Side-chain requirements of a minibinder for a ladderlectin-like protein

The target is a ladderlectin-like protein from the fish group Percomorphaceae. Its site consists mostly of loops, with exposed aromatic rings among acidic and other polar side chains. The binder is a 70-residue miniprotein that presents two helices to this surface. All structures and outcomes described here are computed, and none is measured.

Target sequence: MFAGCTTGWTQFNGKCYIYEPRSMTYAEAEKNCQNKGANLASVHSDEEYKHLQNVVYQATNANGQAWIGGSDCQQKGVWFWSDGTTFDYAKWCRGQPDNFGGNQGCAYMNYGDYDCLDWDDGICATLFPSVCIKRP

Starting binder sequence: NSNLSEEQLLAIYRSRPAVKAGRELEIEGKKFEGDPEALEAYRRSLEALAEEKARAVLEDHLEDRRKAAQ

A model of the two together, with the target as the first chain:
């Protein structure tokens, strides 16, 4: 039997998700999630990503950009999830990740509202809202 | 929109690199504060990079179309 998520979190497949509307850098967003006992969201399937998109949409009534837990700052092209799970799934928009300008190492979802709602790599200092994930 | 023309696809693929260039300029352009010539050169380099990336994504898309037609 799945244990419930605490107030304010939504559940999907035994995990708990919450949208953080405050815009923060990637590092601030990850620390914020950790203060809640969570991490920036990892994604391991199309179904999980659809749930993440729904979390953002239900919170804002829009397909807004948000940090997720992927980064390649340790070695470019080698992606890790901040929650320590295997980076075994990706849904990059076409042509991404491209490390535009040489300074992009953090993943965010919903890159473009009109041509792709999947992932892009961005400058980690960019201020975005975010999605946190934890196990109950 | 599997049947969009190359021109329509390029217009679509220009939008993302343009947004990335703007964010790069806003954040990384601060290192050229006080040097307007360097800032303008940086801005132009980002615009050129954005066009290069847009055309690369277009070519990748057209290659997929060509393979699907085989």

At the outset, the binder's first helix places Lys20 among target Asp98, Asp120 and Asp121, while its second runs past target Phe100 and Arg94. Each candidate is made from, and compared with, the best design so far, called the template.

The first candidate combines p.Glu28Lys and p.Leu49Arg, which are predicted to hurt binding. In the template, Glu28 on the first helix rests against target Asn103, and Leu49 on the second against target Phe100. The candidate cannot be placed reliably on the target, so the role of each new positive charge is unknown.

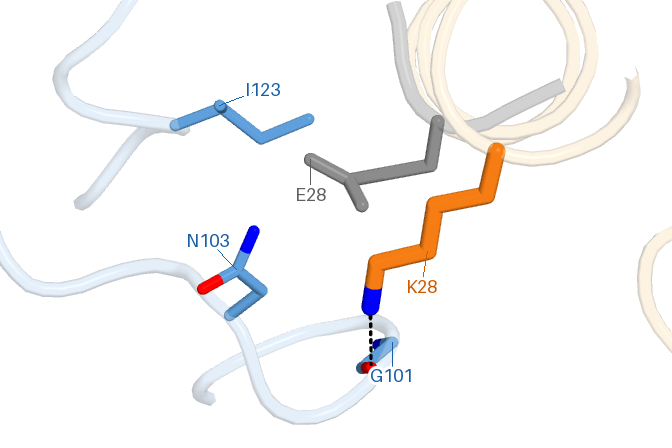
The p.Glu28Lys edit near target Gly101, Asn103 and Ile123, with the old side chain gray, the new one orange and target residues blue. In every panel, a dashed line is a polar contact in that particular model; only those that persist from model to model count as bonds in the text.

For p.Glu28Asn with p.Val57Trp, the predicted effect is strongly unfavorable. The residues replaced lie against target Asn103 and Arg94, respectively. A bulky indole may not fit where valine sits, but no dependable model of the complex emerges to confirm this.

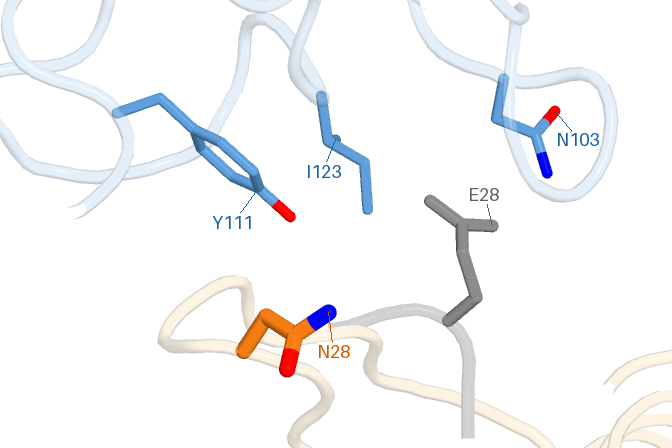
The p.Glu28Asn edit, overlaid on the earlier pose, with target Asn103, Tyr111 and Ile123.

Modeling suggests that p.Phe32Leu with p.Leu49Glu tightens binding. Position 32, on the first helix, has no stable contact with the target before or after. Glu49 keeps leucine's packing against target Phe100 and adds a hydrogen bond to the backbone of Gly101. Its carboxylate can accept a bond that leucine cannot, a plausible source of the gain, although the edits are not separated. Both enter the template.

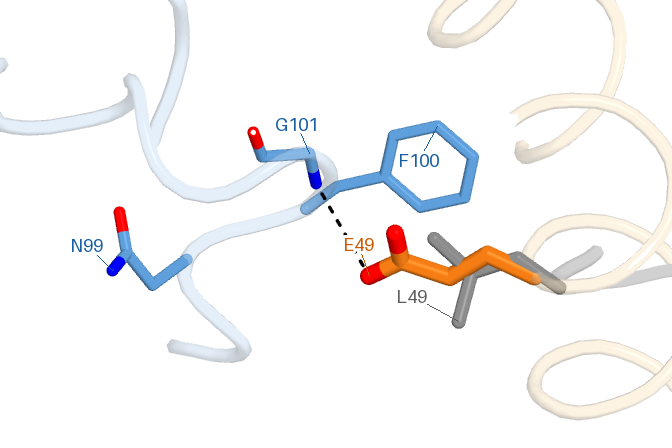
The p.Leu49Glu edit beside target Asn99, Phe100 and Gly101.

The reversion p.Glu49Leu, together with p.Asp60Glu, is predicted to hurt binding greatly. Leucine cannot keep the bond to target Gly101, and glutamate lengthens a second-helix side chain that forms a salt bridge with target Arg94. Both helix-to-loop links may suffer, though the candidate's pose is too uncertain to tell.

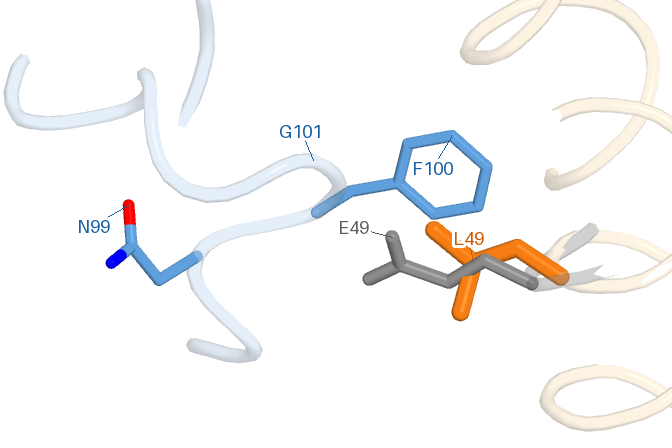
The p.Glu49Leu edit beside target Asn99, Phe100 and Gly101.

The computed effect of p.Pro17Ala is favorable. Proline only grazes target Phe100 and Tyr111, and alanine only Phe100, so the benefit appears indirect. Proline lacks the amide hydrogen used in helical bonding, and its removal may let the first helix settle differently. Binder Arg16 gains a salt bridge to target Asp115, Arg23 a hydrogen bond to Tyr108, and Ile27 a contact with Thr126. Binder Leu9 and Tyr13 meanwhile leave target Tyr114, and Tyr13 also leaves Asp113. The edit is retained.

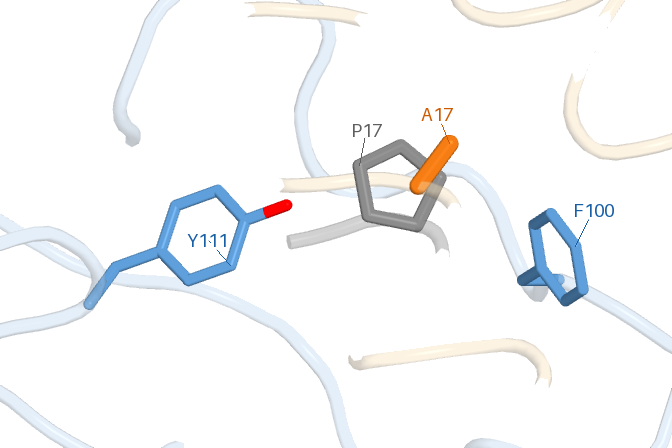
The p.Pro17Ala edit near target Phe100 and Tyr111.

In the model, p.Asn1Tyr with p.Ala50Gly loosens binding. Asn1, in the binder's terminal loop, has no lasting contact, whereas tyrosine lies against target Asp115 and hydrogen-bonds to its backbone. On the second helix, however, Gly50 gives up most of alanine's contact with target Phe100. That loss, along with glycine's poor helix propensity, may outweigh the new bond.

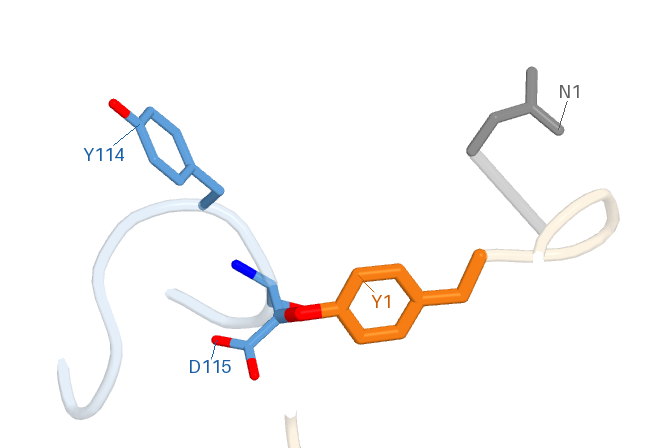
The p.Asn1Tyr edit near target Tyr114 and Asp115, with the old binder overlaid on the new pose.

Together, p.Ile12Leu and p.Glu24Val, both on the first helix, are predicted to help binding. Leu12 packs against target Asp115, which isoleucine scarcely reaches. Val24 only brushes target Phe100 and Gln104, surrendering glutamate's packing on Phe100 and Ile123 and its hydrogen bond to Asn103. Binder Glu28 now bonds to Asn103 instead, which may compensate. Neither edit can be credited alone, and both are carried forward.

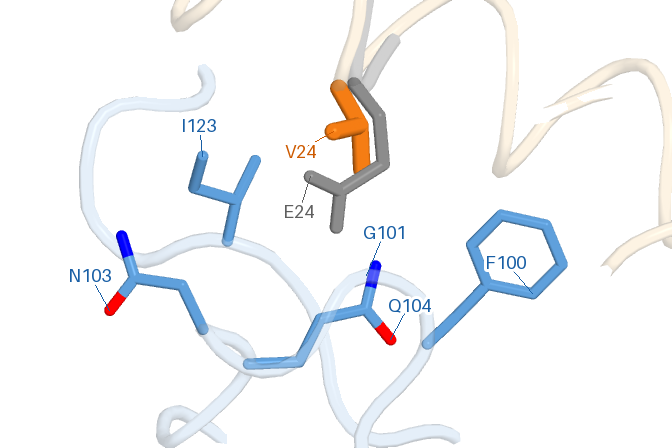
The p.Glu24Val edit among target Phe100, Gly101, Asn103, Gln104 and Ile123.

The predicted effect of p.Glu49Lys is unfavorable. Lysine still lies against target Phe100 but loses the bond to Gly101. Nearby, binder Lys53 leaves Phe100 and the backbone of target Asp98, reaching Gly95 and forming a salt bridge with Asp98. This single edit suggests that position 49 benefits from a hydrogen-bond acceptor as well as packing.

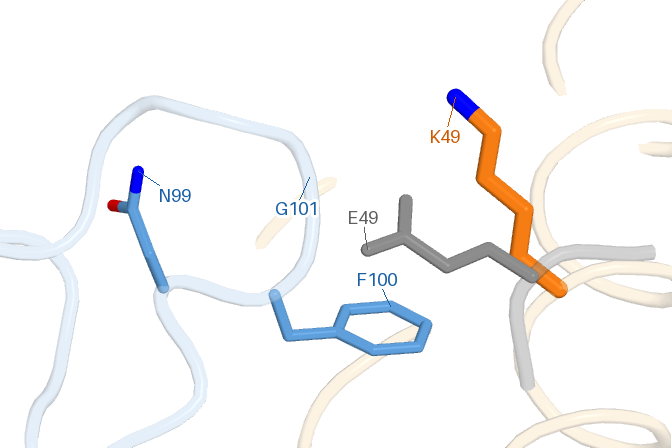
The p.Glu49Lys edit beside target Asn99, Phe100 and Gly101.

The calculations suggest that p.Tyr13Met with p.Ala50Gly loosens binding considerably. Template Tyr13, on the first helix, makes only marginal contact with target Arg94, while Ala50 sits against Phe100. No trustworthy pose results. Glycine at position 50 again accompanies a decline, but its share remains unresolved.

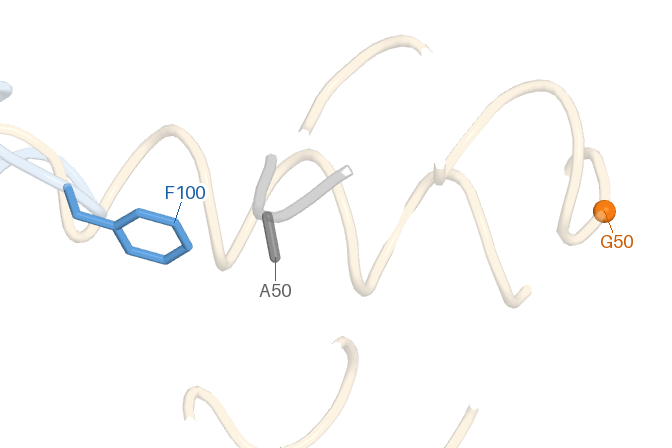
The p.Ala50Gly edit, overlaid on the earlier pose, beside target Phe100.

The pair p.Leu12Asn and p.Lys20Glu is expected to hurt binding severely. Leu12 normally rests on target Asp115. Lys20 forms salt bridges with target Asp98, Asp120 and Asp121, hydrogen-bonds to Gln96 and Gln104, and packs against Phe100 and Tyr111. The candidate has no reliable placement. Repulsion of glutamate by this acidic pocket is the likeliest explanation, although Asn12 may contribute.

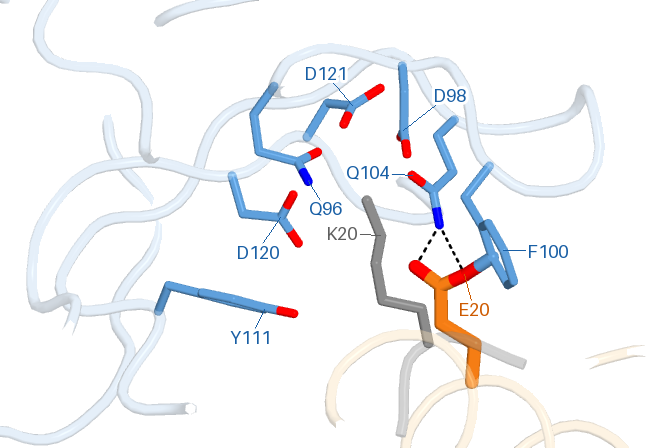
The p.Lys20Glu edit among target Gln96, Asp98, Phe100, Gln104, Tyr111, Asp120 and Asp121.

For p.Ala21Gly with p.Asp60Glu, the computed effect is unfavorable. Without its methyl group, position 21 on the first helix nearly loses touch with target Phe100. Glu60 bonds to the backbone of target Gly95, in place of aspartate's salt bridge and backbone hydrogen bond with Arg94. The charge is unchanged, so side-chain length seems to govern this pairing, but either edit could account for the decline.

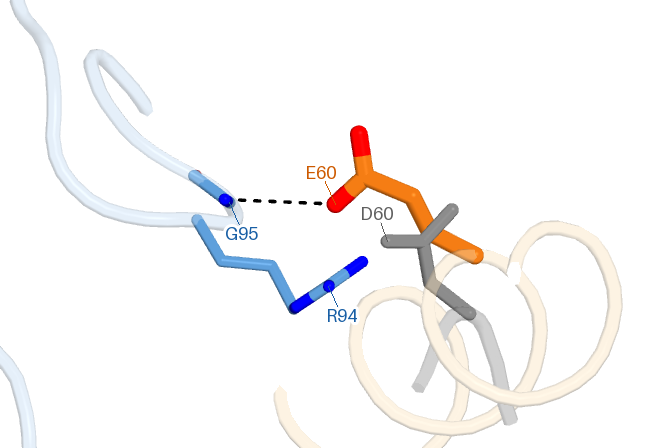
The p.Asp60Glu edit beside target Arg94 and Gly95.

The modeled complex indicates that p.Ala21Ile with p.Lys53Arg loosens binding. Ile21 contacts target Phe100 as alanine does. Arg53, on the second helix, preserves lysine's contacts with target Asp98 but not with Phe100. Binder Val24 and Leu46 gain packing on that ring, and Leu4 on target Tyr114, while Lys20 loses packing on Asp120. The larger side chains may shift the fit around the lysine pocket.

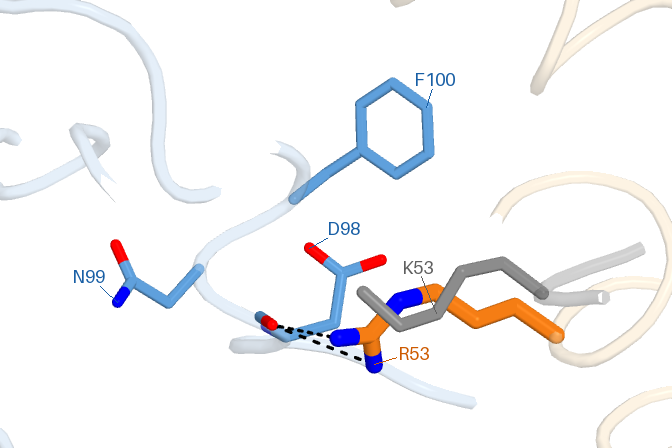
The p.Lys53Arg edit beside target Asp98, Asn99 and Phe100.

Combining p.Arg16Tyr and p.Glu28Val is predicted to hurt binding greatly. Tyr16 lies against target Asp113 and Tyr114, abandoning arginine's packing on Tyr111 and salt bridge to Asp115. Val28 touches target Asn103 but cannot hydrogen-bond to it. Binder Lys20 also loses packing on Tyr111 and Asp120, and Arg23 its bond to Gln65. New contacts made by binder Tyr13 and Lys53 apparently cannot offset these losses along the first helix.

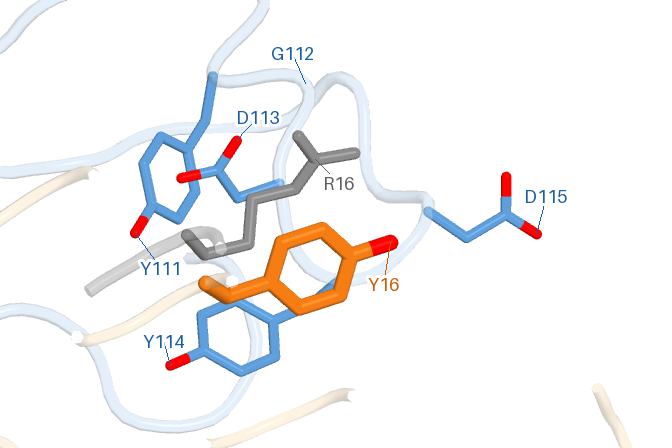
The p.Arg16Tyr edit beside the target segment from Tyr111 to Asp115.

The predicted effect of p.Arg23Leu is unfavorable. From the first helix, arginine hydrogen-bonds to target Gln65 and Tyr108 and lies against Phe128, whereas leucine holds no consistent contact. The position appears to need reach and hydrogen-bond donors, which a shorter hydrocarbon cannot supply even with an aromatic partner nearby.

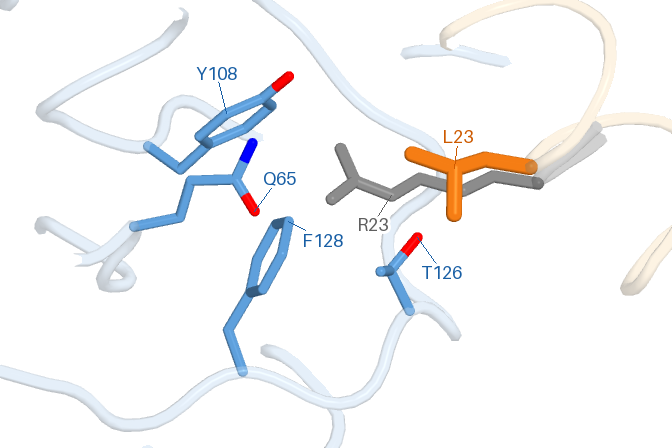
The p.Arg23Leu edit near target Gln65, Tyr108, Thr126 and Phe128.

Modeling suggests that p.Asn1Tyr with p.Ala50Leu loosens binding. In the present template Asn1 touches target Asp115, and tyrosine extends this contact to Tyr114. Leu50, like alanine, meets target Phe100. These contacts do not explain the decline. Because Tyr1 accompanies both this leucine and an earlier glycine at position 50, it could contribute to both results.

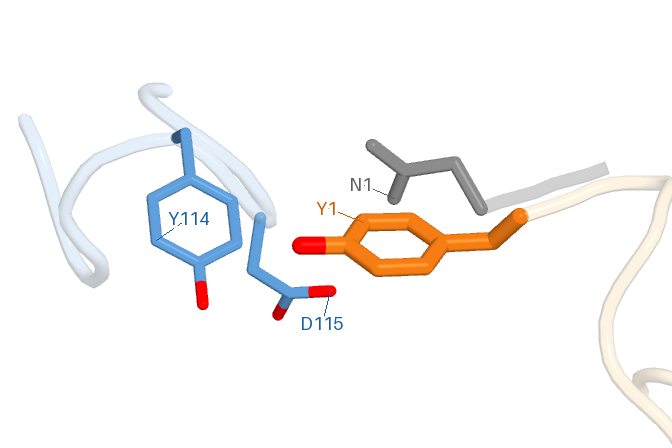
The p.Asn1Tyr edit beside target Tyr114 and Asp115.

The edits p.Asn1Gly and p.Tyr13Met are predicted to hurt binding markedly. Neither new residue keeps a regular contact, so the packing on target Asp115 and the marginal touch on Arg94 disappear. Binder Lys20 also loses Tyr111, and Asp60 its backbone hydrogen bond with Arg94. Both candidates containing Met13 fare much worse, hinting that Tyr13 supports the binder's shape, though it is never edited alone.

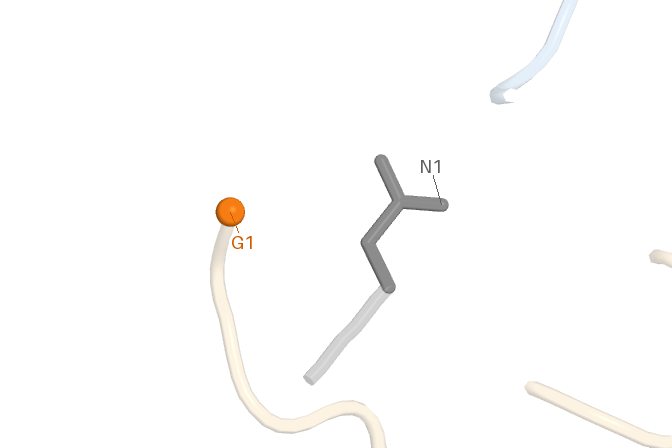
The p.Asn1Gly edit, with the old binder overlaid on the new pose and no target residue close enough to draw.

The best design overall is the seventh candidate, carrying p.Ile12Leu, p.Pro17Ala, p.Glu24Val, p.Phe32Leu and p.Leu49Glu. It is predicted to bind far better than the starting design, and its interface is modeled with confidence.

Final binder sequence: NSNLSEEQLLALYRSRAAVKAGRVLEIEGKKLEGDPEALEAYRRSLEAEAEEKARAVLEDHLEDRRKAAQ

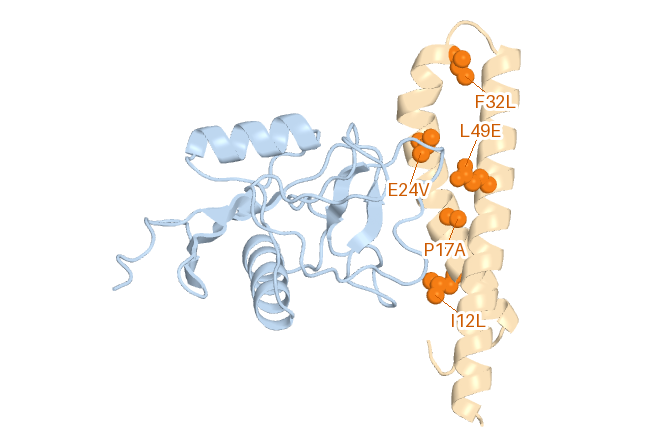
The whole final complex, with the target pale blue, the binder pale orange and side chains differing from the start as orange spheres.

For this target, the predictions favor a first helix with alanine rather than proline at position 17 and a row of basic side chains. Lys20 occupies the pocket of target Asp98, Asp120 and Asp121, Arg16 spans Tyr111 and Asp115, and Arg23 reaches Gln65, Tyr108 and Phe128. On the same helix, binder Leu12 packs against target Asp115, Ile27 covers Ile123 and Ala125, and Glu28 bonds to Asn103. Target Phe100 is best surrounded by the binder's small Ala21 and Ala50 and the long stems of Lys53 and Glu49, the latter also accepting a bond from Gly101. Target Arg94 is met by the binder's short acids Asp60 and Asp64, with packing from Val57 and His61.

The predictions argue most directly against lysine at binder position 49 and leucine at 23. With less certainty, since the evidence comes from paired edits, they also disfavor an acid at 20, glycine or added bulk at 21 and 50, a longer acid at 60, and replacement of Tyr13, Arg16 or Glu28.